Student: The target is the archaeal nitrogen regulatory protein P-II, with this sequence: MKKIEAIIRETKFQEVKTKLTKLGIRGLTAYEVRGRGEQVGLLREGGNTDDYMSDDLVPKMKLEIVCIEEEVNKITSSIVANAYTGNSGDGKIFIYDVKDVIKISTGKNASQT

The starting design is an 89-residue minibinder: GNEINYNSPIFQKIMHAILKAKAAGSRKLAVKSVAKIAKKAAKAGKVSKNKRDYEFLLNLYESLFGDEEEDEKEDKEFKKALALVFGPQ

The predicted pose of the binder on its target:
Amino acid sequence: MKKIEAIIRETKFQEVKTKLTKLGIRGLTAYEVRGRGEQVGLLREGGNTDDYMSDDLVPKMKLEIVCIEEEVNKITSSIVANAYTGNSGDGKIFIYDVKDVIKISTGKNASQT
Amino acid sequence: GNEINYNSPIFQKIMHAILKAKAAGSRKLAVKSVAKIAKKAAKAGKVSKNKRDYEFLLNLYESLFGDEEEDEKEDKEFKKALALVFGPQ
Repeated sequence: MKKIEAIIRETKFQEVKTKLTKLGIRGLTAYEVRGRGEQVGLLREGGNTDDYMSDDLVPKMKLEIVCIEEEVNKITSSIVANAYTGNSGDGKIFIYDVKDVIKISTGKNASQT
Repeated sequence: GNEINYNSPIFQKIMHAILKAKAAGSRKLAVKSVAKIAKKAAKAGKVSKNKRDYEFLLNLYESLFGDEEEDEKEDKEFKKALALVFGPQ
């Protein structure tokens, strides 16, 4: 079992959600977070004296998906395809090993499903 | 776990070529760029069977360009280029 966590632009959430639904992904948790991109530029060159920089956290969407290993490539490639703009701040995908999953309603683990 | 080799220089080059071609709006550019990278890697002996890398990059390509008018010849060329680097699956 794997857990996929993705941080994506809020403006891309609906596209990603729709595509994951078409893939038959059932267990999707999503919530708003605040994040900052790795590239925080400070520019103090030249004749412009405006000293504005942005290190503020901006709204992002975090997705959490627990899946079987065979689904990881399909899910992660779809997230990349539908969240991509090519600009800094597109986000990141984290993939974790999940030792076990227990369904609360039945008490069954991953090996019993 | 999942055996995608994210640190592979060839995987990263192919992934970036696909994404840049989408930003330029050109399926043909994606196919030509990946074919060039794949042929160079194959000539240099820098190939390694990796089903996970193949599937990821194919799914990425199909997700990015799947709503466009399909060209069977381009799609076959793309799959052939991936197979040169990551092996047939």

Where does it sit on the target?

Tutor: Along a helix and the loop after it. From binder helix 3, F56 lies against target N73, T76 and S77, L60 against V80 and A81, and L64 against A81. From binder helix 1, M15 and L19 meet target V80, with L19 also reaching Y84. All the structures and effects here are computed predictions about the interface, not measurements. Each variant is built on and compared with the best design so far, the parent sequence.

Student: Can F56H be regarded as beneficial for engaging the target?

Tutor: No, it is predicted to be highly detrimental. The phenylalanine spans target N73, T76 and S77, whereas the histidine variant cannot be placed reliably. A smaller, more polar ring probably covers that stretch of helix poorly.

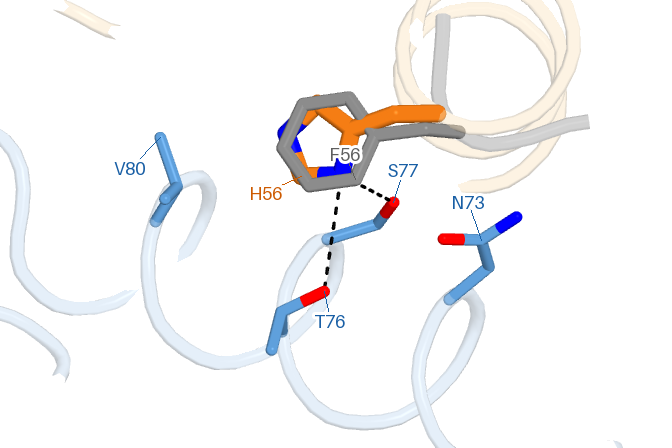
F56H beside target N73, T76, S77 and V80, with the old side chain gray, the new one orange and target residues blue. Here and below, any dashes link polar atoms that lie close in one sampled model; the discussion ignores those that don't recur across predictions.

Student: Is N2D with L19I likely to hurt the interaction?

Tutor: Yes, it is expected to hurt. Binder N2, in a loop, has no lasting contact, while L19 rests on target V80 and Y84. That makes L19I the likelier cause, but the variant's position is uncertain and the two swaps cannot be separated.

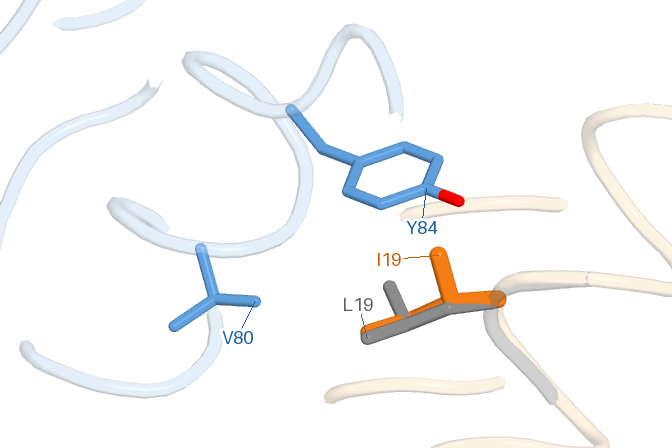
L19I near target V80 and Y84, with the variant overlaid on the parent's pose.

Student: M15L with E55L would impair recognition of the target. True?

Tutor: True, predicted recognition suffers. In the parent, M15 leans on target V80, and E55 in helix 3 grazes target N73. There is no dependable arrangement for the variant, so contacts cannot tell us which leucine is responsible.

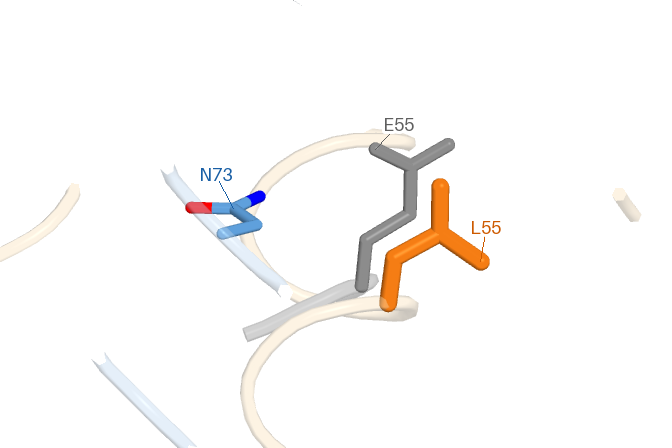
E55L beside target N73.

Student: What's the likely effect of R52E with L64I?

Tutor: A predicted gain in binding, so this becomes the parent sequence. In helix 3, E52 keeps the arginine's backbone hydrogen bond to target N73 and adds a side-chain one, as suits a carboxylate facing an amide. I64 meets target A81, as the leucine does. The binder also shifts: its K22 forms a salt bridge with target E15 and a hydrogen bond to the backbone of A81, and its F56 gains a backbone hydrogen bond to target N73. Neither swap can take the credit alone.

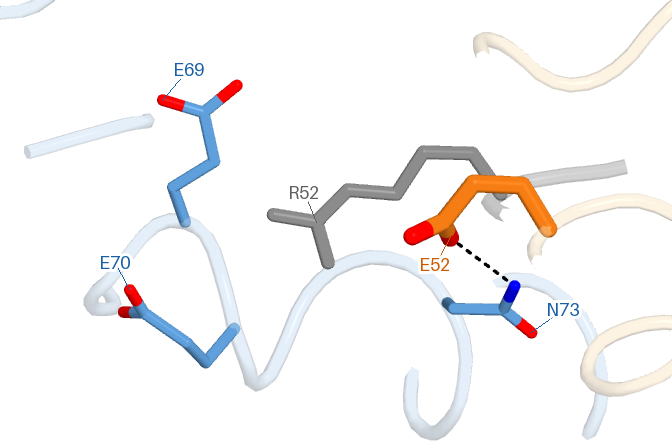
R52E with target E69, E70 and N73.

Student: Is the L19Y variant predicted to bind more strongly?

Tutor: No, it is predicted to bind far more weakly. Leucine fits against target V80 and Y84, but with tyrosine no convincing complex emerges. The bulky ring and its hydroxyl may be hard to accommodate on that nonpolar patch.

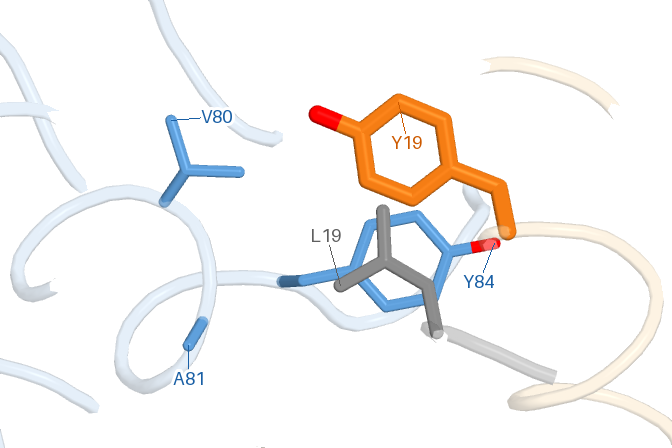
L19Y with target V80, A81 and Y84.

Student: Label L19K with E52I as gain, loss or neutral for binding.

Tutor: A large predicted loss, with no trustworthy placement. Lysine would bring a charge to where leucine meets target V80 and Y84, and isoleucine cannot make the glutamate's side-chain hydrogen bond to target N73. Either could contribute.

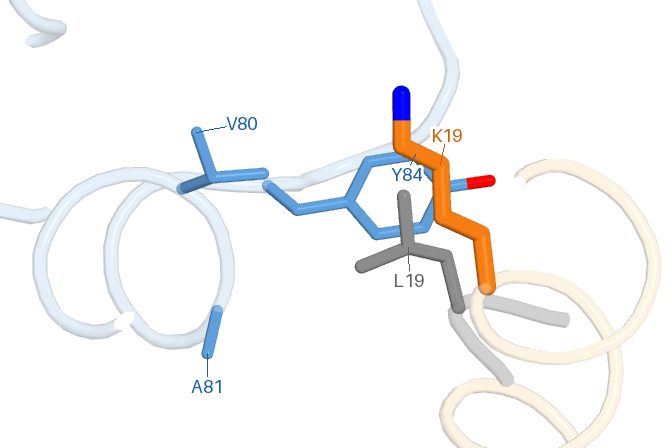
L19K with target V80, A81 and Y84.

Student: Can L19I with E55N be considered beneficial?

Tutor: No, it is modelled as detrimental. Binder position 55 only brushes target N73 either way, while I19 keeps target Y84 and loses V80. Both variants containing L19I fare worse, which suggests that shape matters here: isoleucine is as greasy as leucine but branches closer to the backbone.

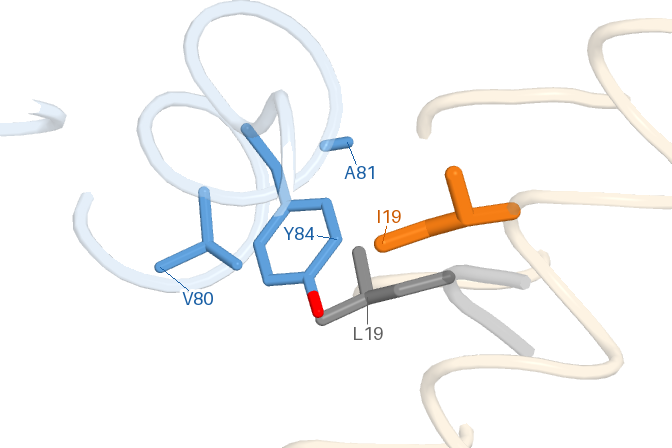
L19I with target V80, A81 and Y84.

Student: Would L19V with E52H hurt the interaction?

Tutor: Yes, it is predicted to hurt badly. The shorter valine reaches target Y84 but no longer V80, and H52 merely skims target N73, without the glutamate's hydrogen bonds. The bonds from binder F56 to target N73 and from binder S63 to target N82 go too, so the pair seems to loosen helix 3 broadly.

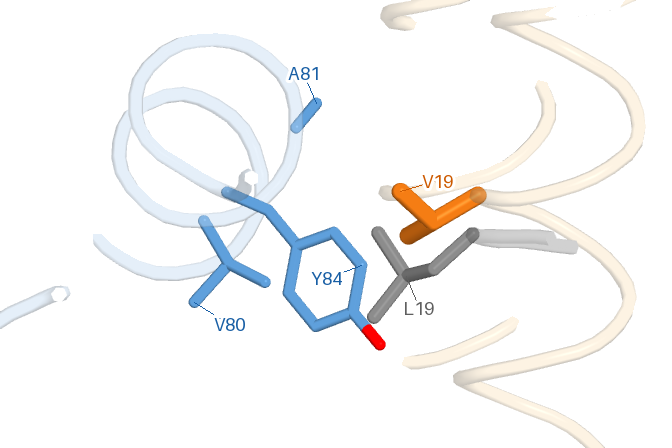
L19V with target V80, A81 and Y84.

Student: K22M in the binder would impair recognition. True?

Tutor: True, recognition is expected to weaken. From helix 1, methionine settles against target A81 and Y84, but gives up the salt bridge to E15 and the hydrogen bond to the A81 backbone. At target N73, binder I4 gains a contact while F56 loses its backbone bond. The new packing apparently cannot replace the lysine's polar links.

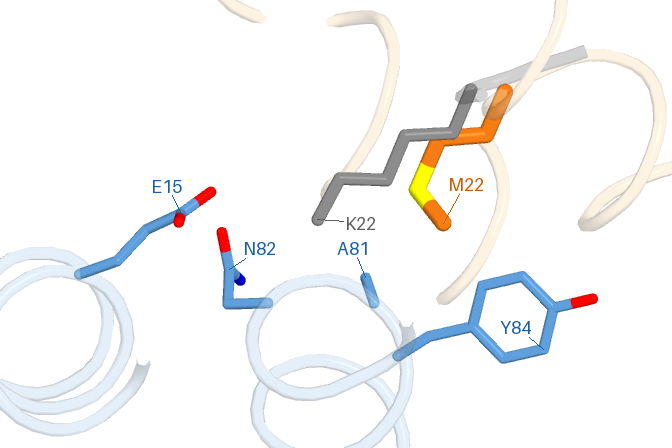
K22M with target E15, A81, N82 and Y84.

Student: What should I expect from K22R with F56L?

Tutor: A large loss in predicted binding, and no well-defined complex. Arginine keeps the charge that pairs with target E15 but changes its geometry, and leucine offers less surface than phenylalanine to target N73, T76 and S77. The cost cannot be divided between them.

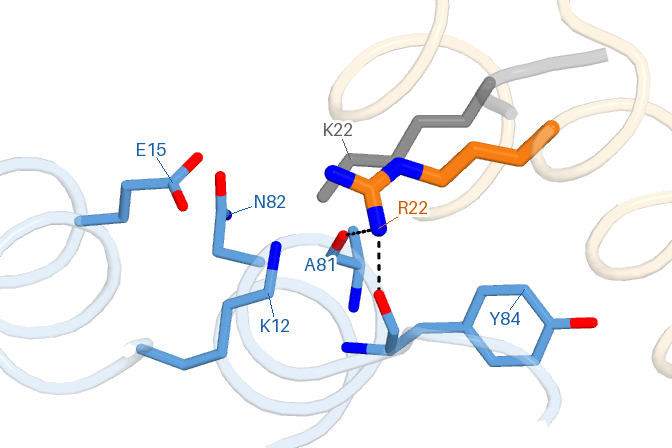
K22R with target K12, E15, A81, N82 and Y84.

Student: Is the A23L variant predicted to bind more strongly?

Tutor: Yes, it is predicted to, and it becomes the parent sequence. The alanine in helix 1 makes no consistent contact, whereas leucine reaches Y84 and T85 in the target's loop. The longer side chain probably buries nonpolar surface that alanine leaves exposed.

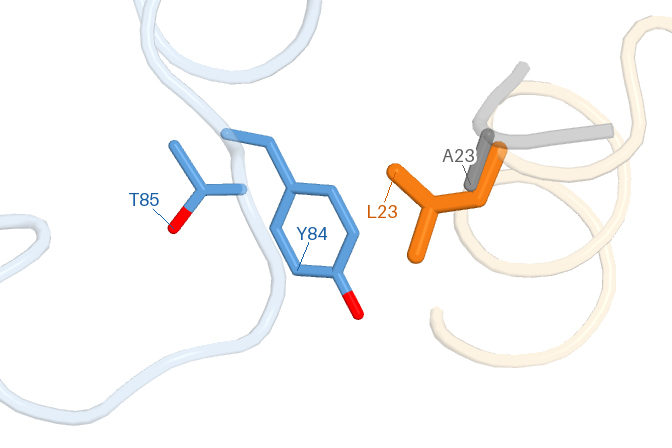
A23L with target Y84 and T85.

Student: Is L60M a gain, a loss or neutral?

Tutor: A computed gain, carried forward into the parent sequence. Leucine touches target S77, V80 and A81. Methionine keeps S77 and A81, and binder L19 also comes off V80. Meanwhile binder N59 gains a hydrogen bond to target N73, and binder S63 a backbone one to target K19. The flexible, unbranched methionine may let helix 3 seat better, outweighing the lost packing.

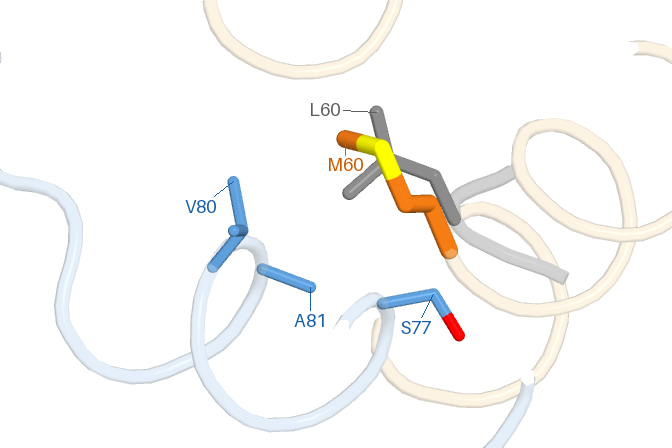
L60M with target S77, V80 and A81.

Student: Can S63A be regarded as beneficial?

Tutor: No, the prediction is that it is detrimental. Alanine at this helix 3 position retains the backbone bond to target K19 and the contact with S78. It lacks the hydroxyl that hydrogen bonds to target S78 and N82, which probably explains the decline.

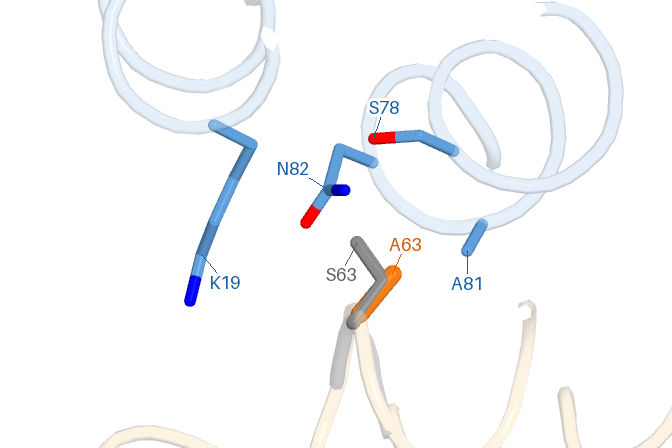
S63A with target K19, S78, A81 and N82.

Student: Is E52A likely to hurt the interaction?

Tutor: No, the modelled interaction stays about the same, and the parent keeps E52. Alanine loses the side-chain hydrogen bond to target N73 but preserves the backbone one. The carboxylate therefore seems to add little, so its bond is a doubtful explanation for the earlier gain from R52E with L64I.

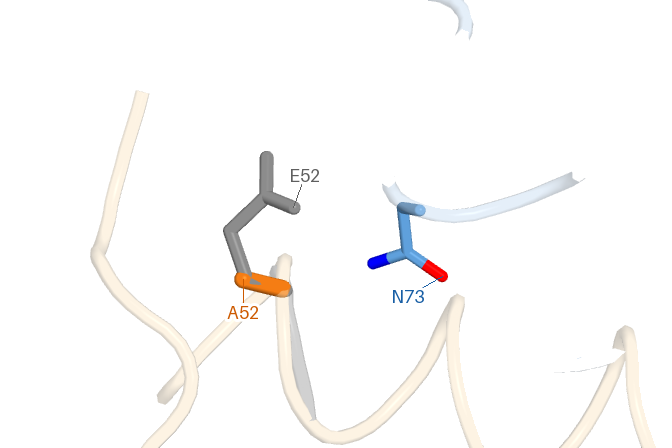
E52A beside target N73.

Student: F56W with M60Q would impair recognition. True?

Tutor: True, according to the prediction. Tryptophan keeps the phenylalanine's packing partners, adds target V80 and hydrogen bonds to T76, while Q60 holds target A81 but loses S77. Target N73 also loses its backbone bonds with binder positions 52 and 56 and its bond with N59. The larger ring, the more polar glutamine or both may unseat helix 3.

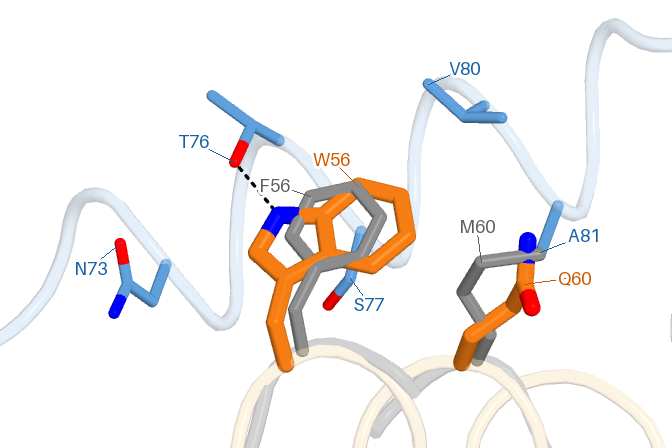
F56W and M60Q with target N73, T76, S77, V80 and A81.

Student: What's the likely effect of K22L in the binder?

Tutor: A large predicted loss in binding. Leucine touches only target Y84. It removes a like-charge pairing with target K12, but also the salt bridge to E15 and both the hydrogen bond and packing at A81. As with methionine, the missing polar links are the likely cost.

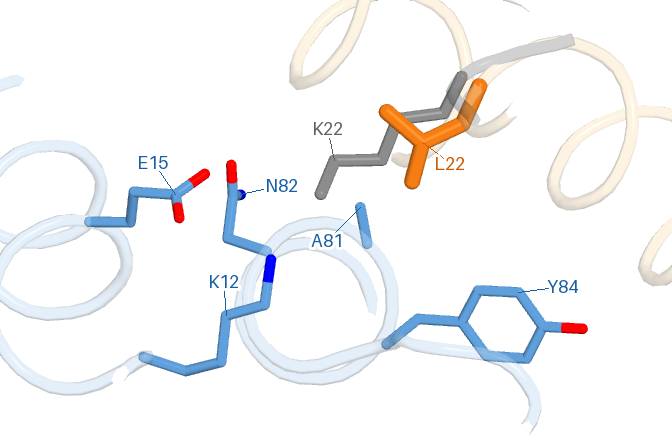
K22L with target K12, E15, A81, N82 and Y84.

Student: Is the variant with E55N and N59H predicted to bind more strongly?

Tutor: No, its predicted binding is comparable, so the parent sequence stands. Binder position 55 stays at the fringe of target N73. At position 59, histidine keeps the asparagine's contact with target K74 and trades the hydrogen bond to N73 for packing, perhaps an even exchange.

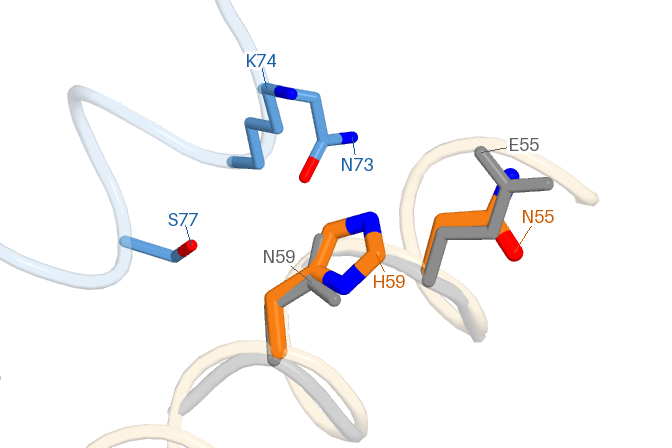
N59H and E55N with target N73, K74 and S77.

Student: Label H16V with S63H as gain, loss or neutral.

Tutor: A large computed loss. Position 16 in binder helix 1 hardly reaches target Y84 with either residue. H63 lies against target L23, S77 and S78, and hydrogen bonds to S77 and the backbones of K74 and S78, but the serine's bonds to target K19 and N82 vanish. Binder L19 regains target V80 and binder K22 moves clear of target K12, yet binder N59 loses target N73 and K74. Histidine may be too bulky here despite its new contacts, though H16V could share the blame.

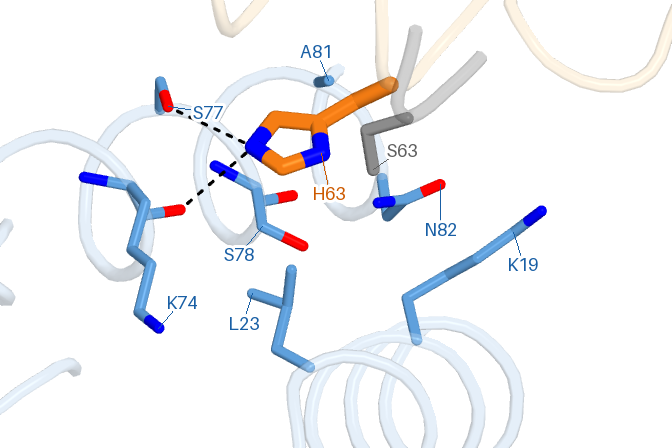
S63H with target K19, L23, K74, S77, S78, A81 and N82.

Student: Can I4S be regarded as beneficial?

Tutor: No, it is predicted to be detrimental. This loop isoleucine only grazes target N73, and serine makes no stable contact. Binder E52 also loses its side-chain bond to target N73, and binder M60 its contact with target S77, so I4 may help indirectly by supporting helix 3.

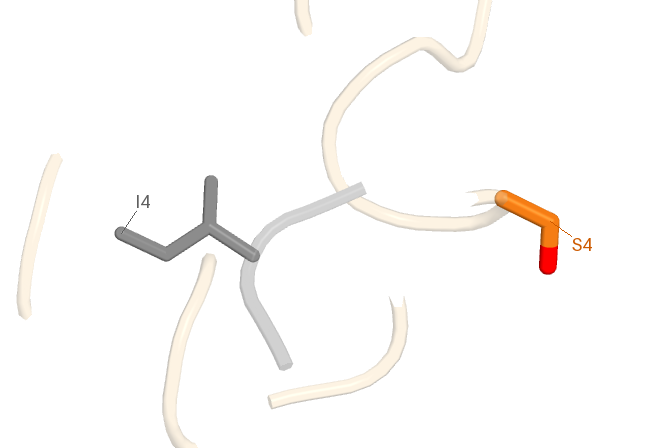
I4S with the parent overlaid on the variant's pose and no target residue near enough to draw.

Student: Which design is best overall?

Tutor: The one carrying R52E, L64I, A23L and L60M. It has a confidently modelled interface and is predicted to bind far better than the start. Its sequence is: GNEINYNSPIFQKIMHAILKAKLAGSRKLAVKSVAKIAKKAAKAGKVSKNKEDYEFLLNMYESIFGDEEEDEKEDKEFKKALALVFGPQ

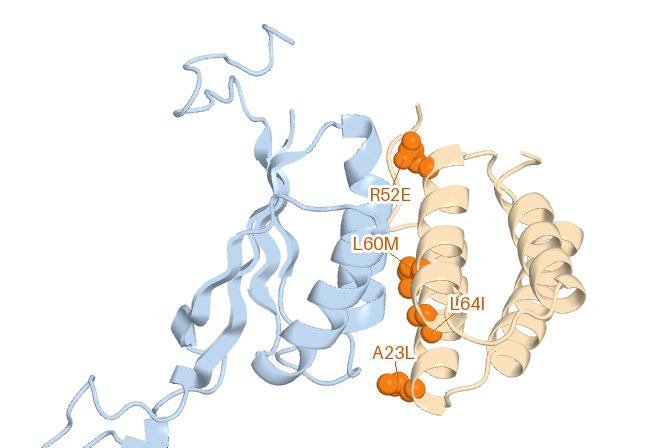
The whole final complex, with the target pale blue, the binder pale orange and the side chains that differ from the start as orange spheres.

Student: So what does this target want from a binder?

Tutor: The predictions favor nonpolar packing bordered by specific polar links. On binder helix 3, that means phenylalanine at 56 over target N73, T76 and S77, flexible methionine at 60 over S77 and A81, and an aliphatic residue at 64 against A81. Serine at 63 supplies a small hydroxyl for target S78 and N82. On binder helix 1, they favor leucines at 19 and 23 against target Y84, and lysine at 22 for target E15 and the A81 backbone. Binder D67 also forms salt bridges with target K19 and K22, though no swap tests it.

Binder positions 52, 55 and 59 tolerate some changes. The predictions argue against a nonpolar residue at 22, tyrosine at 19, histidine at 56, alanine at 63 and serine at 4. The other replacements tried at 19, 56 and 63 also fare poorly, although each comes paired with another swap.